Side-chain swaps in a nanobody against an immunity protein 30 domain

The target was an immunity protein 30 domain-containing protein from Pseudomonadota.

Target sequence: MNNALIMKEINKIISFCMVKGVQPSELAASIFESEYHHIESYKEGDKVVFVLSFIDRSEDDVSNIKMKYVYNESQQLISVNQKVNSGPYKIQWDRNQKLTDMLKSLAQMVPGDTALIDKLKDAIPNEFKDILYPHLKLVS

Starting nanobody, numbered sequentially along the chain: EVQLVESGGGLVQAGGSLRLSCAASGSISFFLRIGWYRQAPGKQRVVVASIRSDGSTRYSNSVKGRFTISRDNAKNTVYLQMNSLKPEDTAVYYCWLLNLFMKRYWGQGTQVTVSS

Predicted structure:
């Protein structure tokens, strides 16, 4: 029973590692909605950045929102950040943090009193080592 | 994937009150906006009230001072308290959500009927 639950959790993590997240073409399509007025993209080192700007309007108030989506060279979404008016960008979602949380949850399912990394190595089947072992550094 | 379920609609006399609820189920991480719109028969839908991720609230002029939107983070539920109801408030009320990835989700709607 614990092995089946552990395997379900491993499969969720594997699936997450393969997901690229929302793609730039889906974000760009939002520009056709009336509140959206600007989209820009640029490279920053080995990353690709998309910024989508829109007006969040009510009868009382108007706010300018900038949403920043950062992608790695594998086209995977690595962060989503929001800026409201002149305020700073604030992280709304982070791929490594999500993956860290999933790995920690998996380790809590594994019996034993060994270190967290050792629990994860014990739980991960050999056929998934290449996918998951590079990410174990997130839970040092 | 998010599922939105509205409840609390019904028939009420003018001057009365109703409280609508929108419970989110399924997997949810964060939202940019969540709120309510309404659609009267033969009319375009109108945004009634919304909450942004920072907690700020917004209302259309037609409901300001009479309706209050609120959120219970522990229950993942959004409420619309509707006071001093008028016949022109008669509509199907829909809960909606815009997530961080620009995906929009809609509920099935709940009927509110205000008799004179």
């Amino acid at each position: 029973m614990n092995n089946a639950l552990i395997m379900k959790e491993i499969n969720k993590i594997i699936s997450f590692c393969m997901v690229k997240g929302v793609q730039p073409s889906e974000l760009a399509a939002s520009i056709f909605e009336s509140e959206y007025h600007h989209i820009e993209s640029y490279k920053e080192g080995d990353k690709v950045v998309f910024v989508l700007s829109f007006i969040d309007r009510s009868e009382d108030d108007v706010s300018n929102i900038k949403m920043k989506y950062v992608y790695n060279e594998s086209q995977q979404l690595i962060s989503v950040n929001q800026k409201v008016n002149s305020g700073p960008y604030k992280i709304q979602w982070d791929r490594n943090q999500k993956l860290t949380d999933m790995l920690k949850s998996l380790a809590q399912m594994v019996p034993g009193d060994t270190a967290l990394i050792d629990k994860l190595k014990d739980a991960i089947p050999n056929e998934f080592k290449d996918i998951l072992y590079p990410h174990l550094k997130l839970v040092s | 994937e998010v599922q939105l379920v509205e409840s609390g609609g019904g028939l009420v006399q003018a001057g009365g009150s109703l409280r609508l609820s929108c419970a989110a189920s399924g997997s949810i991480s964060f939202f940019l906006r969540i709120g309510w719109y309404r659609q009267a028969p033969g009319k375009q839908r109108v945004v009634v009230a919304s909450i942004r991720s920072d907690g700020s609230t917004r209302y259309s002029n037609s409901v300001k001072g009479r309706f209050t939107i609120s959120r219970d983070n522990a229950k993942n539920t959004v409420y619309l308290q509707m006071n001093s109801l008028k016949p022109e408030d008669t509509a199907v009320y829909y809960c909606w959500l815009l997530n961080l990835f620009m995906k929009r989700y809609w509920g099935q709607g709940t009927q509110v009927t205000v008799s004179s």

Every structure and outcome here came from computational prediction, with nothing measured in a laboratory.

1. The first variant combined R33H in CDR1 with R104T in CDR3. In the starting design, which served as the baseline, nanobody Arg33 formed a salt bridge with target Asp56, and Arg104 formed one with target Glu35. Predicted binding was essentially unaffected, and the baseline stayed. His33 only grazed Asp56, and Thr104 had no consistent partner, which suggested that these salt bridges contributed little at this stage.

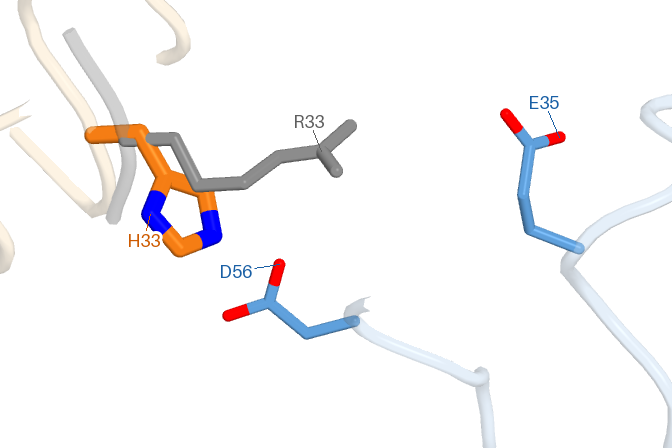
The R33H swap beside target Glu35 and Asp56, with the old side chain in gray, the new one in orange and target residues in blue. The close-ups each come from a single predicted structure, whose polar contacts are dashed; the description keeps to bonds found in a majority of the models.

2. R52I and R58L replaced two CDR2 arginines with hydrophobic residues. Arg52 had a salt bridge to target Asp56 and a hydrogen bond to Ser63. Arg58 lay against target Asp56 and Asp61, paired with their charges, and hydrogen-bonded to Ser58 and the Asp56 backbone. The variant was predicted to bind about as well as the baseline and was not adopted. Its placement on the target was uncertain, so the tie said little about whether hydrophobic side chains could suit this acidic patch.

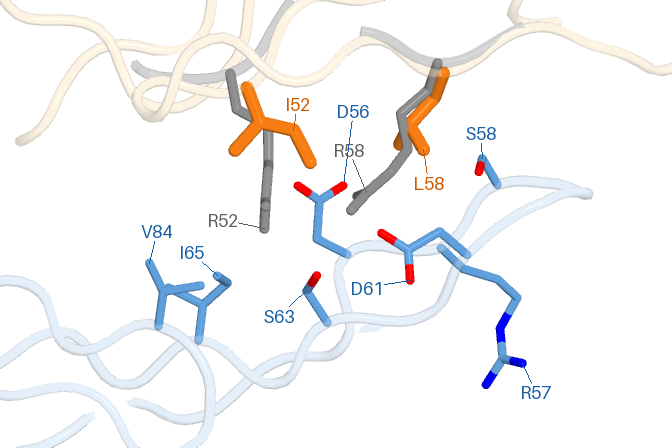
R52I and R58L, overlaid on the earlier design's pose, near target Asp56, Ser58, Asp61 and Ser63.

3. R58K kept the positive charge facing target Asp56 and Asp61 but removed the guanidinium group with which arginine donates hydrogen bonds. According to the prediction, the variant bound no differently from the baseline, which was retained. The pose was again unreliable, leaving open whether lysine could do the same job.

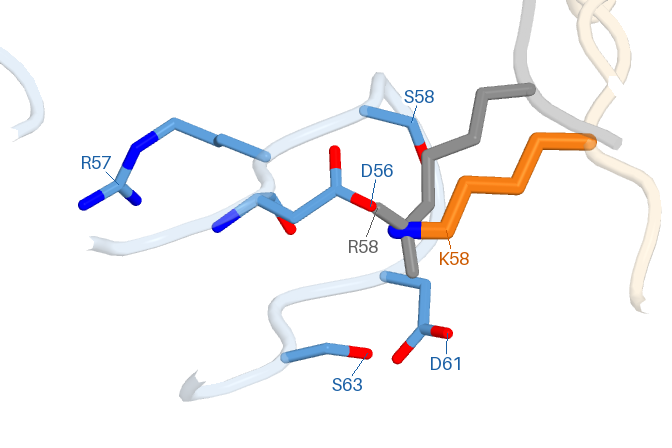
R58K near target Asp56, Ser58 and Asp61.

4. Next came S53N in CDR2 together with K103V in CDR3. Nanobody Ser53 hydrogen-bonded to target Gln82, while Lys103 just brushed target Glu26. Predicted binding was greatly enhanced, and this variant became the baseline. Asn53 hydrogen-bonded to both Gln82 and Gln92, whereas Val103 made no lasting contact. Nanobody Arg52 also settled against target Ile65, and Met102 against Leu27. An amide reaches farther than a serine hydroxyl and pairs well with glutamine, a plausible source of the gain, although this variant alone could not separate the two swaps.

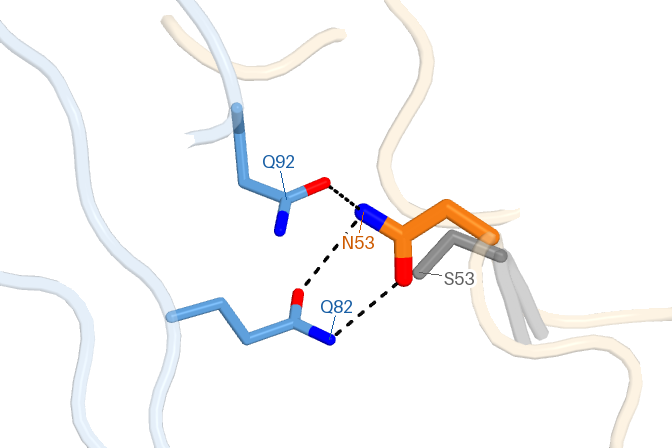
S53N with target Gln82 and Gln92.

5. F101L altered a CDR3 phenylalanine that nestled among target Val22, Leu77, Val80 and Trp93. The variant was predicted to bind far worse and was set aside. No dependable pose emerged to show the leucine's contacts. Leucine is also hydrophobic, so the likely problem was shape: it may have been too small to fill the space occupied by the flat ring.

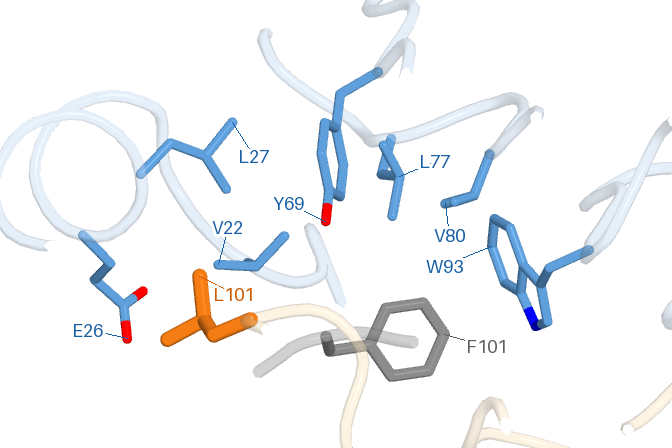
F101L among target Val22, Leu77, Val80 and Trp93.

6. D54E lengthened an acidic CDR2 side chain that lightly touched target Gln82 and Val84. According to the prediction, the variant bound worse than the baseline, so Asp54 stayed. Glu54 kept only a faint contact with Gln82, a change too small to explain the result.

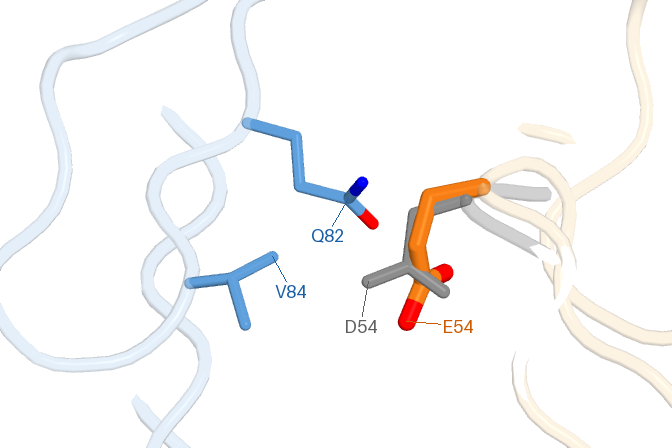
D54E beside target Gln82 and Val84.

7. L32Y placed an aromatic residue in CDR1, where leucine had rested against target Phe54 and Met67. Computed binding was strongly enhanced, and the swap was carried forward. Tyr32 lay against target Phe54, Asp56, Ile65 and Gln82 and hydrogen-bonded to Asp56. Nanobody Arg58 regained its packing and backbone hydrogen bond with Asp56, while Arg52 lost touch with Ile65. Tyrosine seemed to suit this boundary between nonpolar and acidic surface, with a ring to cover the first and a hydroxyl to reach the second.

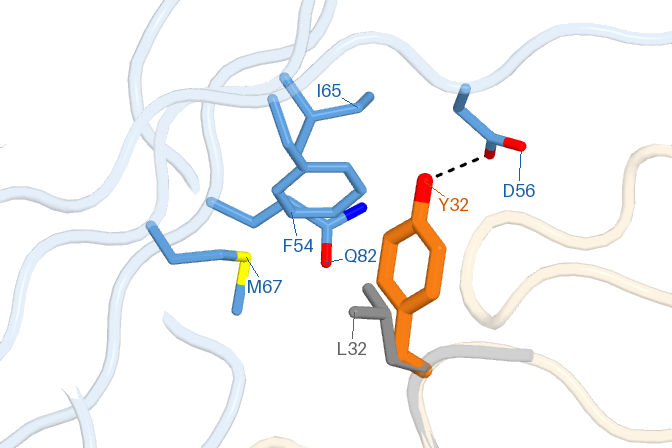
L32Y with target Phe54, Asp56, Ile65, Met67 and Gln82.

8. L100A and F101Y changed neighboring CDR3 residues. Leu100 leaned on target Gln92 and made a backbone hydrogen bond to Tyr69, while Phe101 contacted target Val22, Leu77 and Val80. The variant was predicted to bind much worse and was dropped. Ala100 kept the backbone bond but lost Gln92, and Tyr101 touched Val22 and Leu27, leaving Leu77 and Val80. Nanobody Phe30 picked up Val80, and Asn61 lost its backbone bond to target Glu59. Either the shortened side chain at 100 or the hydroxyl in a nonpolar pocket at 101 could have been responsible.

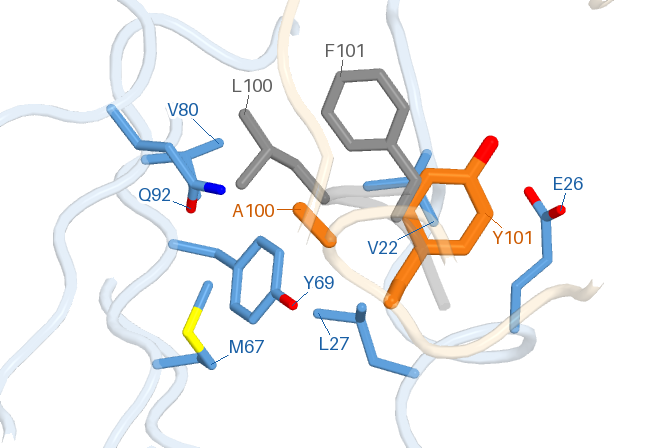
L100A and F101Y near target Val22, Leu27, Tyr69, Val80 and Gln92.

9. N53S restored the original serine in place of the asparagine that linked target Gln82 and Gln92. According to the prediction, the variant bound far worse than the baseline, and Asn53 was kept. Ser53 reached only Gln82. Because Val103 remained, this variant isolated the value of the asparagine, which probably lay in its extra reach to Gln92.

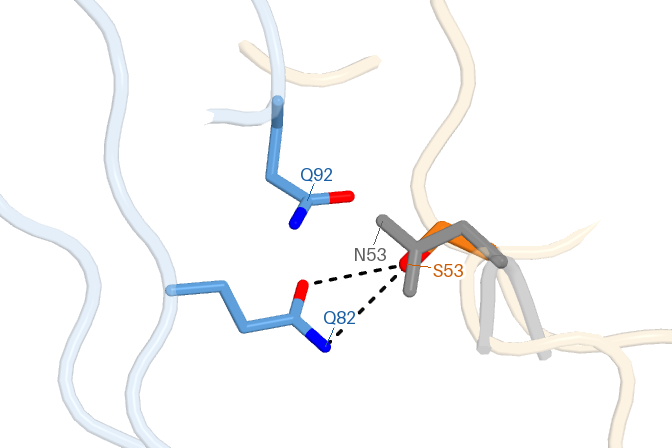
N53S with target Gln82 and Gln92.

10. R52K and R58K were tested together. Arg52 engaged target Asp56 and Ser63, while Arg58 formed salt bridges with Asp56 and Asp61, bonded to the Asp56 backbone and lay against Asp56 and Ser58. Predicted binding was sharply diminished, leaving the baseline unchanged. Lys52 held its salt bridge but lost Ser63, Lys58 engaged only Asp61, and nanobody Met102 gained contact with target Met67. Charge alone was apparently insufficient, perhaps because arginine's broad guanidinium can serve several partners at once. R58K had been neutral in the starting design, albeit with an uncertain pose, so the loss could not be assigned to either swap.

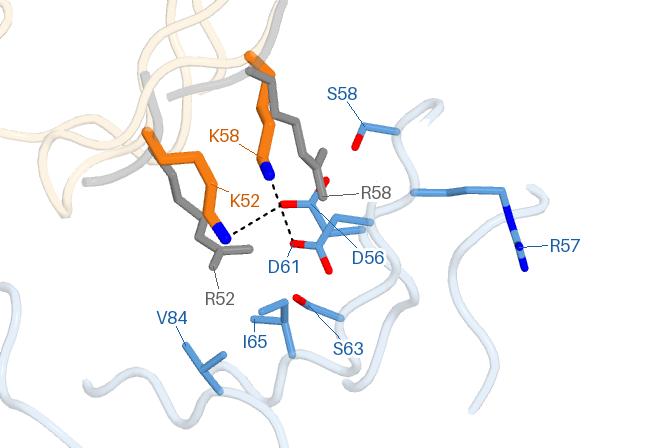
R52K and R58K near target Asp56, Ser58, Asp61 and Ser63.

11. Y32H put a smaller, more polar ring where tyrosine covered target Phe54, Asp56, Ile65 and Gln82 and hydrogen-bonded to Asp56. The variant was predicted to bind far worse and was not kept. His32 still met Phe54 and Ile65, but it hydrogen-bonded to Gln82 and no longer reached Asp56. Since leucine had also lacked that link, tyrosine's length and hydroxyl probably mattered more than simply having a ring.

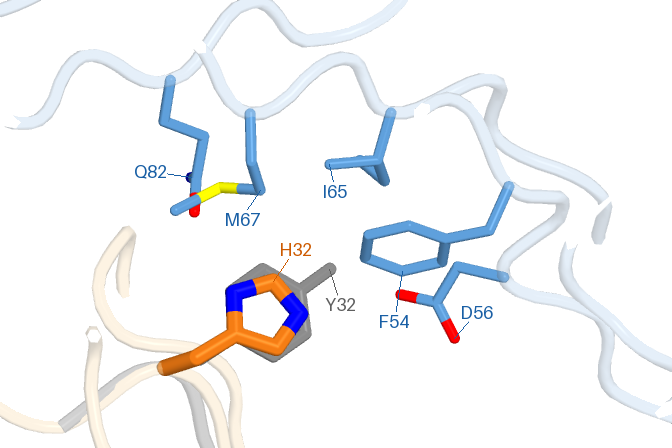
Y32H with target Phe54, Asp56, Ile65 and Gln82.

12. L100Y enlarged the CDR3 residue that rested on target Gln92 and bonded through its backbone to Tyr69. According to the prediction, the variant bound much worse than the baseline, so Leu100 remained. Tyr100 kept those contacts and added a hydrogen bond to Gln92, and both it and nanobody Met102 touched target Met67. However, nanobody Asn53 lost its bond to Gln92, and Arg58 lost its packing and backbone bond with target Asp56. The bulky ring may have competed with Asn53 and shifted CDR2, making local gains at the expense of the wider interface.

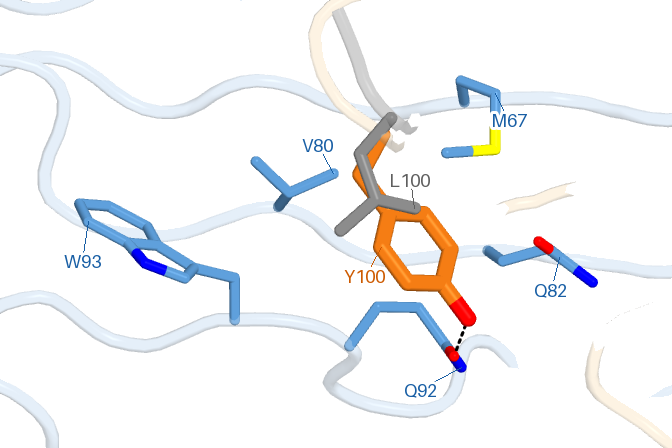
L100Y near target Met67, Gln82 and Gln92.

13. R52T shortened and neutralized the side chain that held target Asp56 by a salt bridge and Ser63 by a hydrogen bond. Predicted binding was diminished, and the swap was discarded. Thr52 had no stable contact with the target, presumably being too short to reach these partners. Arg52 thus appeared useful in this baseline, even though replacing it alongside Arg58 had made little difference to the starting design.

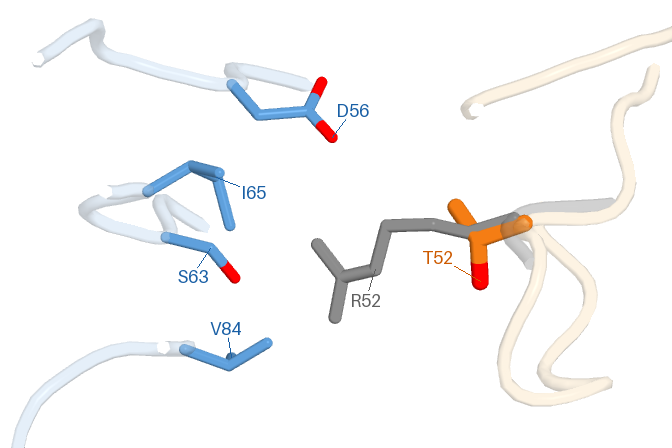
R52T near target Asp56 and Ser63.

14. F30N in CDR1 was paired with Y59E in CDR2. Nanobody Phe30 lay against target Trp93, and Tyr59 skimmed target Asp60. The variant was predicted to bind better and became the new baseline. Asn30 only grazed Trp93 and Lys98, while the nanobody's new Glu59 had no regular partner. These contacts did not explain the gain, and neither swap was tested alone.

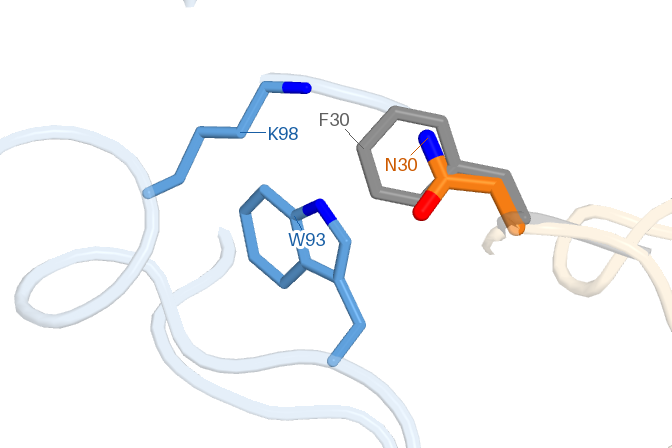
F30N beside target Trp93 and Lys98.

15. N53Y put a large aromatic side chain in place of the amide bonded to target Gln82 and Gln92. According to the prediction, the variant bound far worse than the baseline and was rejected. Tyr53 rested on Gln92 but hydrogen-bonded to neither glutamine. Nanobody Arg52 lost its bond to target Ser63, and Arg58 its packing and backbone bond with Asp56. New contacts from nanobody Tyr32 to target Met67 and from Asn61 to Asp60 did not compensate. The site seemed to need asparagine's intermediate size, with serine too short and tyrosine too bulky.

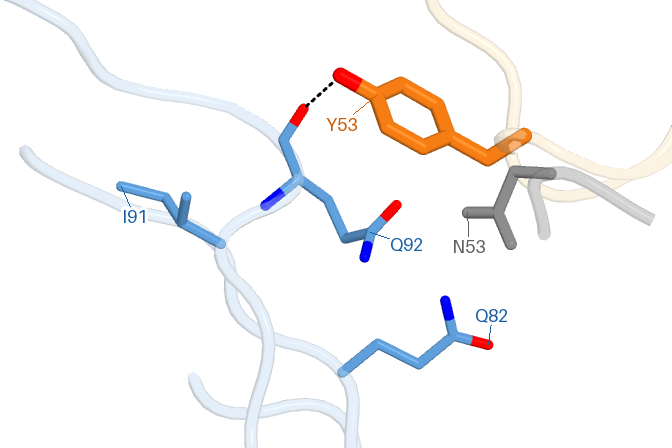
N53Y with target Gln82, Ile91 and Gln92.

The best design was variant 14, carrying F30N, L32Y, S53N, Y59E and K103V. It was predicted to bind far better than the starting nanobody, with a confidently modelled interface.

Final nanobody sequence: EVQLVESGGGLVQAGGSLRLSCAASGSISNFYRIGWYRQAPGKQRVVVASIRNDGSTRESNSVKGRFTISRDNAKNTVYLQMNSLKPEDTAVYYCWLLNLFMVRYWGQGTQVTVSS

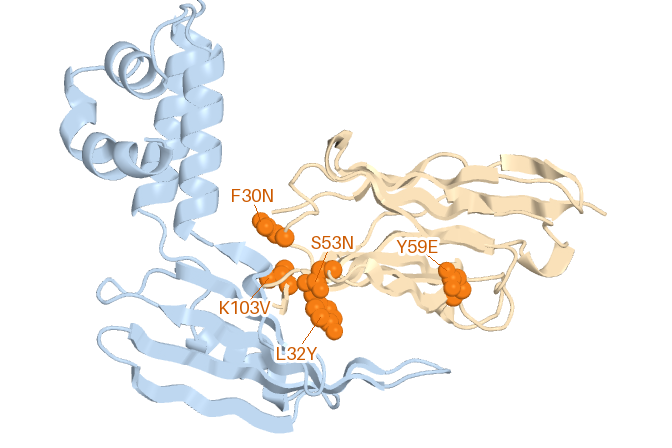
The final complex, with the target in pale blue, the nanobody in pale orange and side chains that differ from the start as orange spheres.

For this target, the predictions favored a binder that served three neighboring surfaces. The acidic patch around target Asp56 and Asp61 was best met by arginines at nanobody positions 52 and 58, with Tyr32 linking Asp56 to the nonpolar Phe54 and Ile65. Target Gln82 and Gln92 called for a compact amide, Asn53. The hydrophobic pocket of target Val22, Leu77, Val80 and Trp93 suited Phe101, flanked by Leu100 against target Gln92 and Met102 against target Leu27, Tyr36, Leu52 and Phe54, although Met102 was never varied.

The predictions argued against shorter side chains at 32, serine at 53, tyrosine at 53 or 100, leucine at 101 and glutamate at 54. They also disfavored threonine at 52, lysines at both 52 and 58, and Ala100 combined with Tyr101. Overall, they favored side chains just long enough to join neighboring target groups without displacing the binder's other contacts.